Interviewer: The target is a lipid/polyisoprenoid-binding YceI-like domain-containing protein from Flavobacteriaceae: MKNKLLIALVFLMVITTMTQAQHKLIFQTTSELKIDGTSTVSDWTVNASDIKGDLVLLKGFKPKEAGSLYATLTLSFPVEKMESGRGPIMNNKIKSALKSDEHPNVIYNSSENKIIAINDSSFILTSIGIVEVAGVKKPMEVNLNCTYDKKRQTLVMEGEQNLTMSMFQIEKPTAFFGKLQTMDALKVSFKIHANKK

The starting binder is a nanobody: QVQLQESGGGLVQAGGSLRLSCAGSGRTDLIDVMAWFRQAPGKEREFVSSIWVRSGSTVYRDSVKGRFTIARDNAANAVYLQMNSLKPEDTAVYYCAAAVGPPLEEYWGQGTQVTVSS

Predicted starting complex, target first:
Amino acid sequence: MKNKLLIALVFLMVITTMTQAQHKLIFQTTSELKIDGTSTVSDWTVNASDIKGDLVLLKGFKPKEAGSLYATLTLSFPVEKMESGRGPIMNNKIKSALKSDEHPNVIYNSSENKIIAINDSSFILTSIGIVEVAGVKKPMEVNLNCTYDKKRQTLVMEGEQNLTMSMFQIEKPTAFFGKLQTMDALKVSFKIHANKK
Amino acid sequence: QVQLQESGGGLVQAGGSLRLSCAGSGRTDLIDVMAWFRQAPGKEREFVSSIWVRSGSTVYRDSVKGRFTIARDNAANAVYLQMNSLKPEDTAVYYCAAAVGPPLEEYWGQGTQVTVSS
Repeated sequence: MKNKLLIALVFLMVITTMTQAQHKLIFQTTSELKIDGTSTVSDWTVNASDIKGDLVLLKGFKPKEAGSLYATLTLSFPVEKMESGRGPIMNNKIKSALKSDEHPNVIYNSSENKIIAINDSSFILTSIGIVEVAGVKKPMEVNLNCTYDKKRQTLVMEGEQNLTMSMFQIEKPTAFFGKLQTMDALKVSFKIHANKK
Repeated sequence: QVQLQESGGGLVQAGGSLRLSCAGSGRTDLIDVMAWFRQAPGKEREFVSSIWVRSGSTVYRDSVKGRFTIARDNAANAVYLQMNSLKPEDTAVYYCAAAVGPPLEEYWGQGTQVTVSS
């Protein structure tokens, strides 16, 4: 009888700790994403803006714990806001290549997230999920270098991802009967600022 | 977004010289490479020469090296092809082209006829 009461009391305390409120870190408008590529004529950069998303933690945030993070990570940005730095005609060509009328956003949704602690305020987040570009969905593993400011409850996530145009069935541009080529390889770089809701 | 117009074509005797001009209009500030191509009757369009706008680097088809010179006048938004020691096999329609990127885009002129008589 006493042992069953003690076990029930411990079980109730474990249940109450498991029902802690969710923590939601919302992406701020200061977040940046750029796409770097090369060609036979020049290197190029396209910038995304209006980056939206969140990191939703199902348990309290504990950056020192290694292993699976019970969380969801979402990110999206509108193709309409992508900027080449070369004027509206070039920006419209990018929108057409990405089929923005039918697929207005680039979207990432995680299915699994893992943490590797570096120190008290820094960790690596490995996020596994699906990226959708121009209607093509691909599995993606993304490594994020994260810094958490506990006092301000702010998170900075930085990463790079190597992609290809052909991965998303985007035809690389050529010119002069193939003498000039846009290279298939892309590097996506991002810096995400997220604050507690 | 770029428009190109060739001029300076015509009839010339073998061994003679001719200077082609290509005037650009529109967003000529976006051009990365300017080039000349040519097309003889019944043949595919072939590369003649190119110039990289930023570096000034030039490339020539082997058969025109030492005879043809490409140059660009940034103030006039123009590219020139000086053709010396002309041969009958240089007879073609000559096209000016520009590459703008990224995404990489190409623009072509209407072409100008060059005829080299023996």

What is the site like?

Designer: Numbering sequentially along each chain, with no antibody scheme, the target offers a hydrophobic loop bearing Ala175, Phe176, Phe177 and Leu180. Nearby are Val41 and Arg86 in other loops, Trp44 on a strand, and a helix carrying Ile89, Met90, Lys93 and Ile94. Every structure and outcome here comes from prediction, with no binding measured. The starting nanobody has no reliable placement on the target.

Interviewer: What does A99V, in CDR3, do to affinity?

Designer: It raises predicted affinity. The binder now settles into place, with Val99 against target Ala175, Phe176 and Leu180. Valine's extra methyl groups probably give it purchase on that hydrophobic loop. This design becomes the baseline.

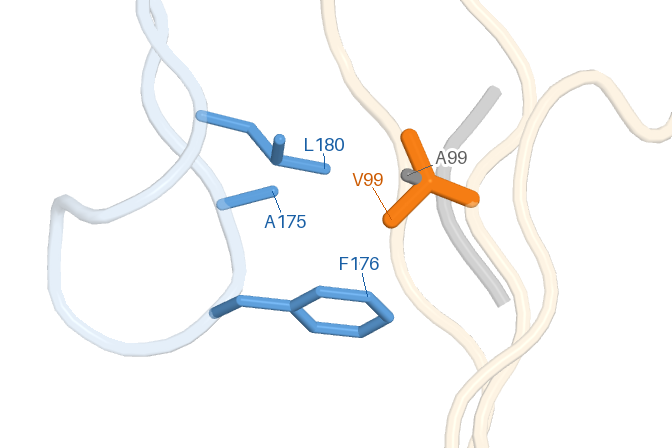
A99V beside target Ala175, Phe176 and Leu180, with the old side chain gray, the new one orange and target residues blue. Only one of the repeated predictions is pictured each time, with dashes for its possible hydrogen bonds; the discussion ignores those that don't recur across predictions.

Interviewer: Does A35L, in CDR1, make the binder less effective?

Designer: Yes, far less effective in the prediction. Ala35 rests against target Phe176, and with leucine no convincing complex forms. There may be room here only for a small side chain, so alanine stays.

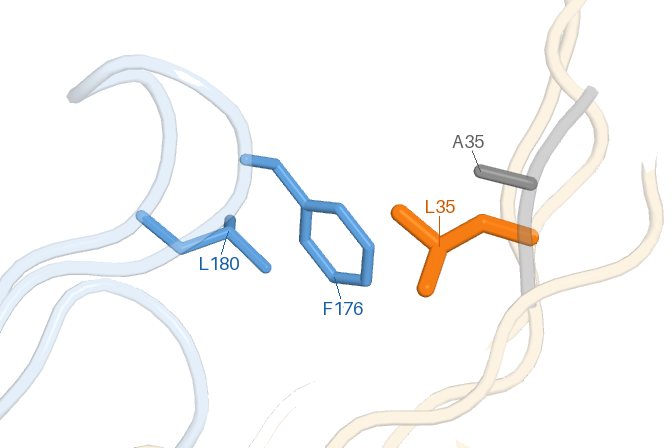
A35L with target Phe176 and Leu180.

Interviewer: If the binder carried P103F, in CDR3, would binding get stronger?

Designer: Yes, it is predicted to get much stronger. Pro103 touches target Met90, Lys93 and Pro173. Phenylalanine lies against Trp44, Met90, Ile94 and Thr182, with a backbone hydrogen bond to Lys93, and its ring seems to fill a largely hydrophobic recess.

Binder Pro102 also gains contact with target Arg86 and a backbone hydrogen bond to Thr182, while binder Glu105 reaches target Ile89. Binder Asp32 loses its salt bridge to target Arg86. P103F joins A99V in the baseline.

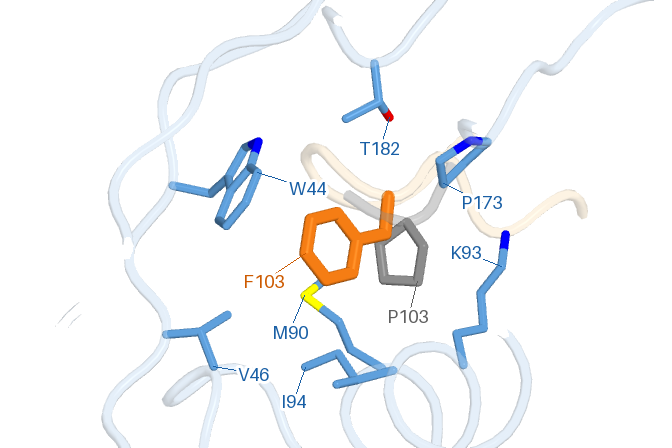
P103F among target Trp44, Met90, Lys93, Ile94, Pro173 and Thr182.

Interviewer: Is W52Y, in CDR2, likely to make the binder stickier?

Designer: No, it is expected to be far less sticky. Tryptophan leans on target Leu180, whereas tyrosine meets Val41 instead, and binder Phe103 loses target Thr182. The broader tryptophan ring may be needed to reach the hydrophobic loop, and it stays.

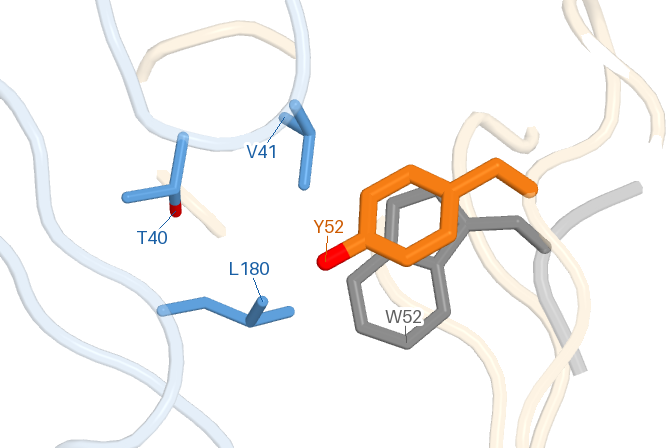
W52Y near target Thr40, Val41 and Leu180.

Interviewer: With F103D, would you call the result a stronger or weaker binder?

Designer: Much weaker, as modelled. Aspartate touches target Met90 and forms a salt bridge with Lys93, but gives up Trp44, Ile94 and Thr182. Binder Glu105 also leaves target Ile89. A charge pair apparently cannot repay the lost aromatic packing, so the baseline keeps Phe103.

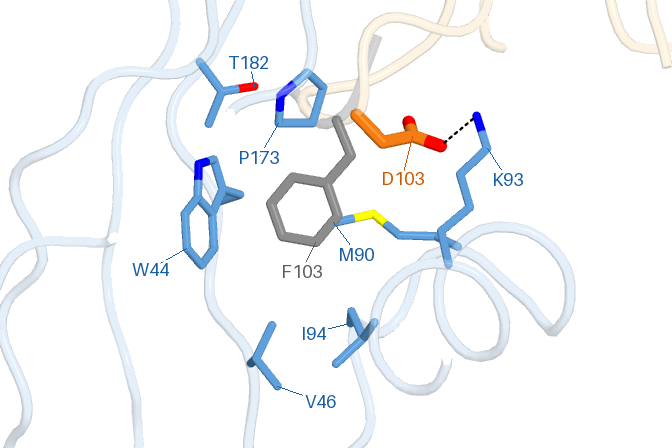
F103D among target Trp44, Met90, Lys93, Ile94 and Thr182.

Interviewer: Would P102V, next door in CDR3, be a step backward?

Designer: Yes, predicted binding worsens sharply. Proline sits against target Trp44, Arg86 and Met90, with its backbone bonded to Thr182. The valine design has no dependable placement. Since valine is hydrophobic too, proline's restraint on the backbone may be what matters.

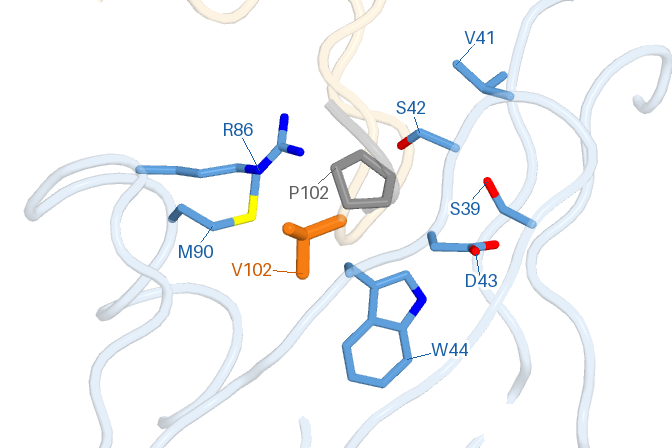
P102V beside target Trp44, Arg86 and Met90.

Interviewer: What does A98R, also in CDR3, do to affinity?

Designer: It greatly reduces predicted affinity. Ala98 only grazes target Phe176, yet with arginine the binder's position becomes uncertain. A long, charged side chain could crowd this nonpolar region or disturb the base of CDR3.

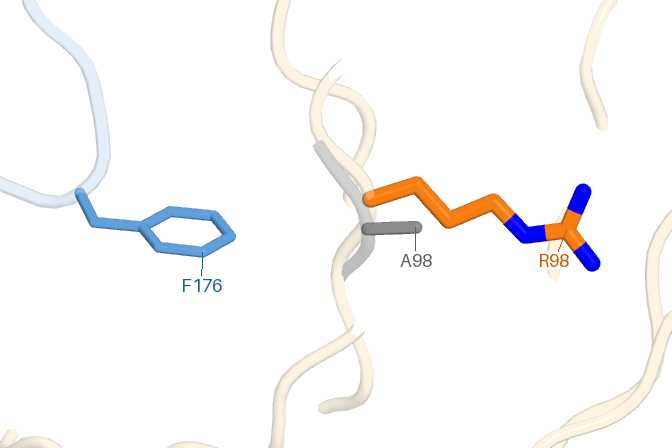
A98R near target Phe176.

Interviewer: Does A35I render the binder less effective?

Designer: Yes, far less effective by prediction. The baseline's fit of Ala35 against target Phe176 gives way to an unresolved complex. Isoleucine and leucine branch differently but fare alike, which suggests that size is the problem.

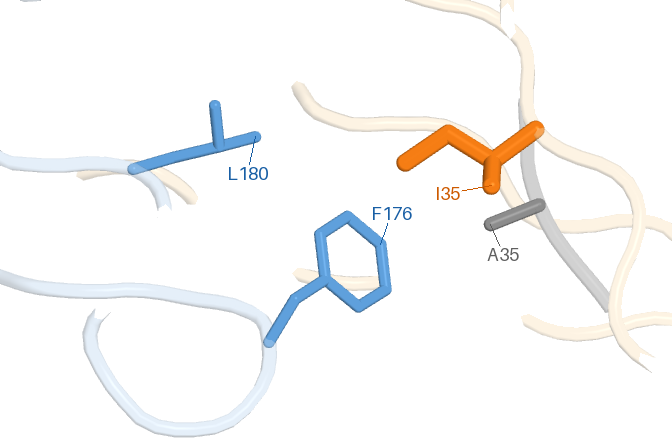
A35I with target Phe176 and Leu180.

Interviewer: If CDR3 carried G101A, would binding strengthen?

Designer: No, it is predicted to weaken greatly. Glycine skims target Val41, Ser42 and Arg86. Alanine adds a backbone hydrogen bond to Arg86, and binder Asp32 regains its salt bridge there, but binder Arg54 brings a like charge close.

Meanwhile, binder Pro102 loses target Arg86, and Phe103 trades target Trp44 and Thr182 for the target's Ala97. Glycine probably permits a loop shape that seats both of those binder residues.

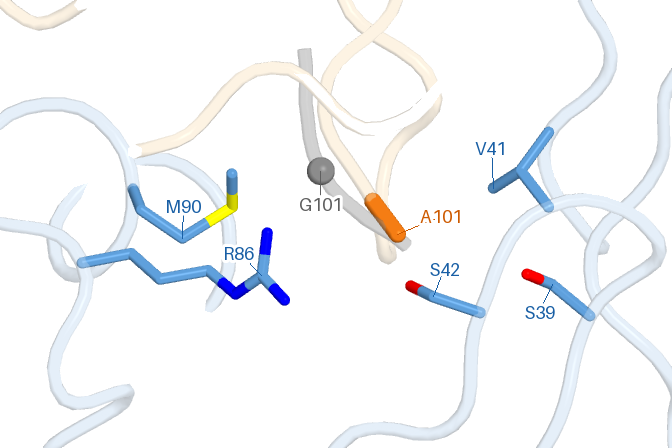
G101A near target Val41, Ser42 and Arg86.

Interviewer: Is D32W, in CDR1, likely to make it stickier?

Designer: No, much less sticky in the model. Asp32 lies against target Val41, and with tryptophan no clear binding arrangement emerges. The large ring may not fit, even beside a hydrophobic partner.

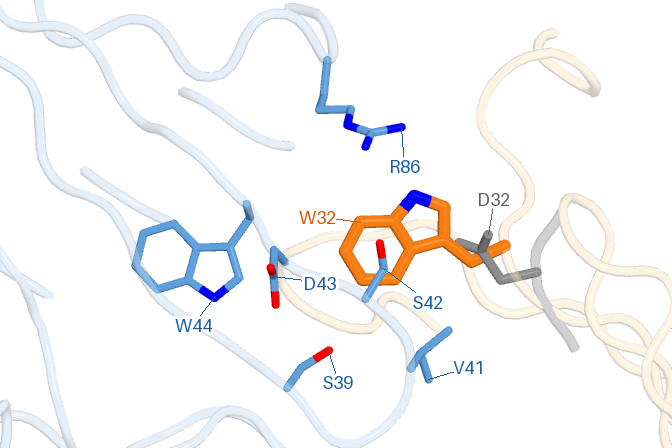
D32W with target Val41, Trp44 and Arg86.

Interviewer: Would D32S give a stronger or weaker binder?

Designer: A far weaker one, as computed. Serine still touches target Val41, but binder Phe103, Leu104 and Glu105 lose target Thr182, Ala175 and Ile89, respectively. With both a larger and a smaller replacement faring poorly, aspartate's charge or shape may help position CDR3.

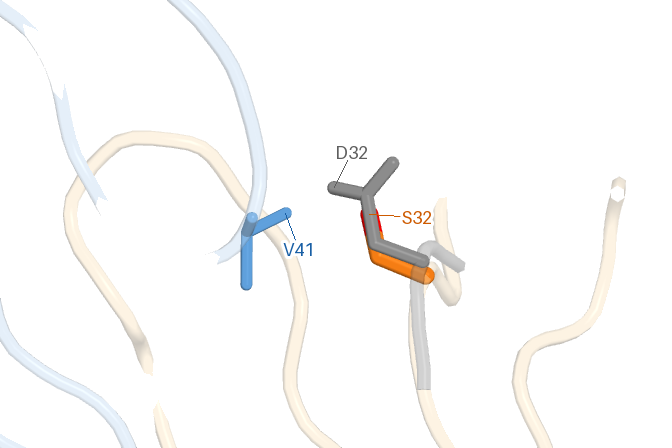
D32S beside target Val41.

Interviewer: Would A97I, at the start of the binder's CDR3, be a step backward?

Designer: Yes, modelled binding worsens greatly. This alanine meets target Phe176, and the isoleucine design cannot be placed with confidence. As at binder position 35, a small side chain seems to leave space for the target's ring.

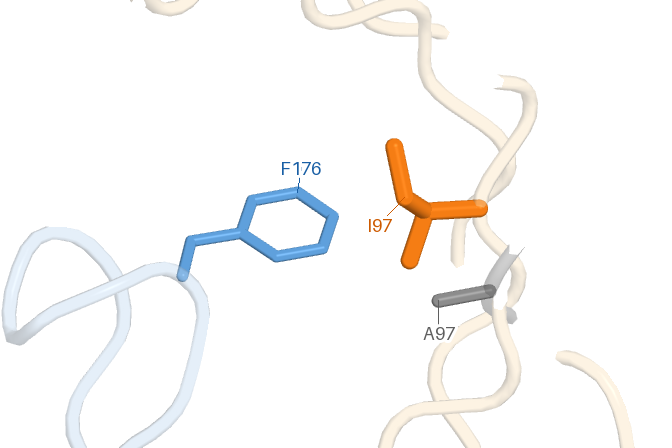
A97I next to target Phe176.

Interviewer: What does P102L do to affinity?

Designer: It reduces predicted affinity steeply. Leucine keeps target Trp44 and Met90 and adds Ile94, but loses Arg86 and the backbone bond to Thr182. Binder Phe103 shifts from target Trp44 and Thr182 to target Ala97, and binder Glu105 loses target Ile89. Target Arg86 pairs with binder Asp32 but also lies near binder Arg54. The resemblance to G101A suggests a similarly displaced loop.

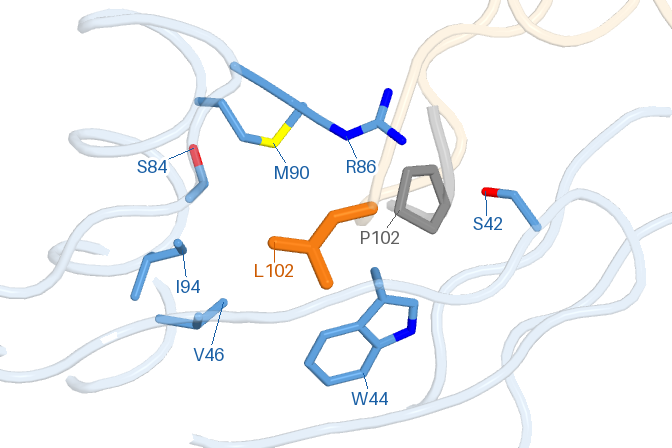
P102L among target Trp44, Arg86, Met90 and Ile94.

Interviewer: Does P102F make the binder less effective?

Designer: Yes, it is predicted to be far less effective. Phenylalanine reaches target Trp44, Val46, Met90 and Ile94 and keeps the bond to Thr182, though it loses Arg86. The surrounding contacts change just as with leucine. Extra packing at binder position 102 appears to come at the expense of Phe103.

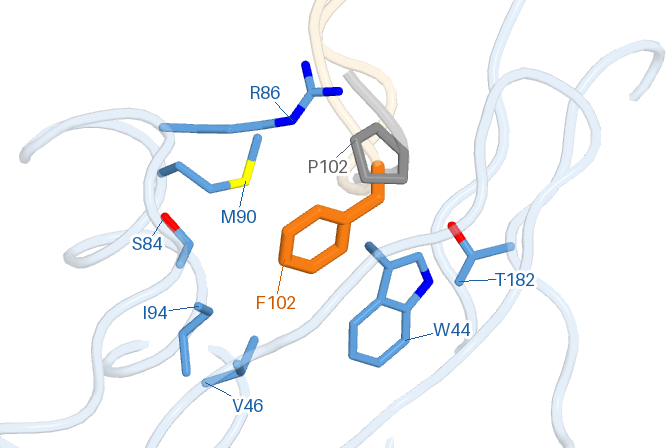
P102F among target Trp44, Val46, Met90, Ile94 and Thr182.

Interviewer: If the binder carried P102S, would binding get stronger?

Designer: No, computed binding would weaken markedly. Proline's fit against target Trp44, Arg86 and Met90 is replaced by no settled pose at all. Serine is small, so bulk alone cannot explain this position. Loss of proline's rigid ring is a likelier common cause.

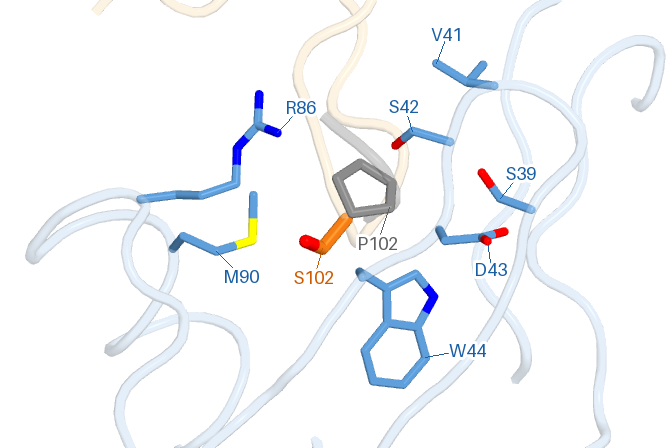
P102S beside target Trp44, Arg86 and Met90.

Interviewer: Is E105W, in CDR3, likely to make the binder stickier?

Designer: No, the prediction is far less sticky. Glu105 lies along target Ile89 and Lys93, while tryptophan leaves the docking in doubt. A flexible, negative side chain plausibly suits this lysine-bearing helix better than a bulky ring. The baseline remains A99V/P103F.

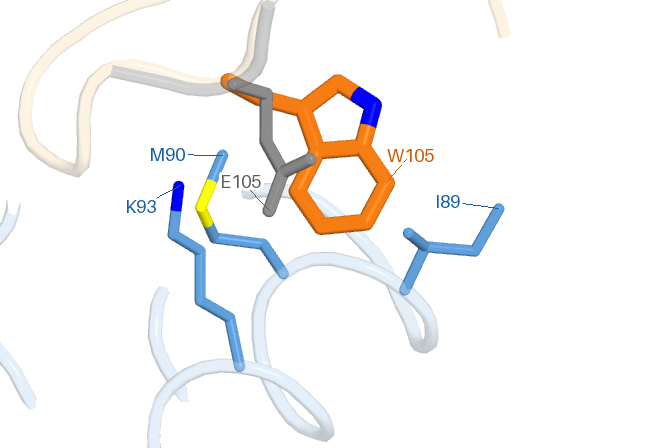
E105W with target Ile89, Met90 and Lys93.

Interviewer: With L30S, in CDR1, is the result stronger or weaker?

Designer: Stronger, by prediction. Neither leucine nor serine makes lasting contact with the target, so the contacts don't explain the gain. The replacement is carried into the baseline.

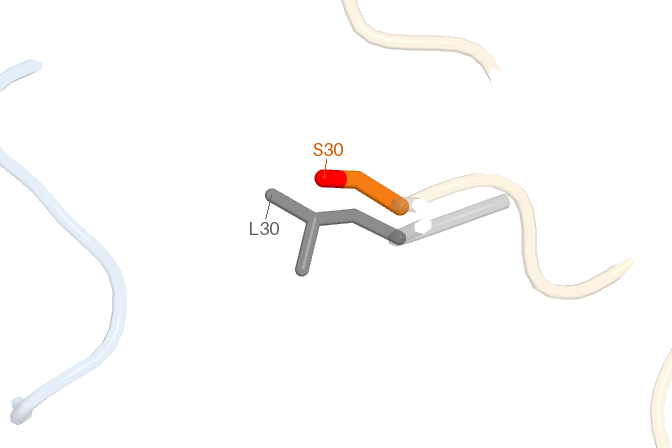
L30S, with no target residue close enough to be drawn.

Interviewer: On that baseline, would P102L be a step backward?

Designer: Yes, predicted binding again worsens greatly. Proline still meets target Trp44, Arg86 and Met90 and bonds to Thr182, and this time leucine yields no trustworthy placement. The loop seems to need proline with Ser30 present too.

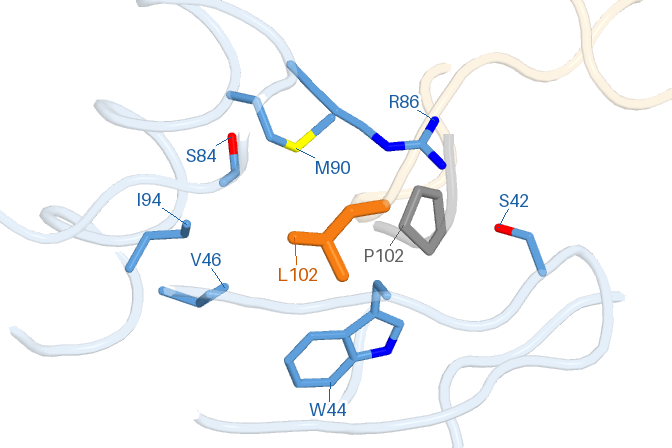
P102L in the Ser30 design, near target Trp44, Arg86, Met90 and Ile94.

Interviewer: Which design is best overall?

Designer: A99V/P103F/L30S, which has a confidently modelled interface and is predicted to bind far better than the start: QVQLQESGGGLVQAGGSLRLSCAGSGRTDSIDVMAWFRQAPGKEREFVSSIWVRSGSTVYRDSVKGRFTIARDNAANAVYLQMNSLKPEDTAVYYCAAVVGPFLEEYWGQGTQVTVSS

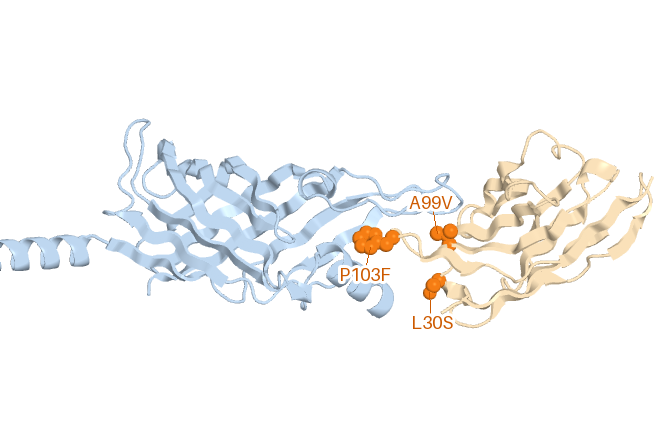
The whole final complex, with the target pale blue, the binder pale orange and side chains that differ from the start as orange spheres.

Interviewer: What does this target want from a binder?

Designer: The predictions favor a hydrophobic cradle for target Phe176. Binder Val99 supplies modest bulk, while Ala35, Ala97 and neighboring Ala98 stay small. Binder Val33, Phe37, Glu106 and Trp108 also line it, though no replacement tests them. Beside it, the broad ring of binder Trp52 spans target Val41 and Leu180, which binder Leu104 also touches.

They also favor an aromatic ring at binder position 103, against target Trp44, Met90 and Ile94, with Gly101 and Pro102 probably shaping the loop that presents it. The binder's acidic Asp32 and Glu105 are best retained, and serine is preferred to leucine at position 30.

They argue against crowding target Phe176, replacing the binder's glycine and proline pair, or accepting a new salt bridge or hydrogen bond at the cost of Phe103's packing.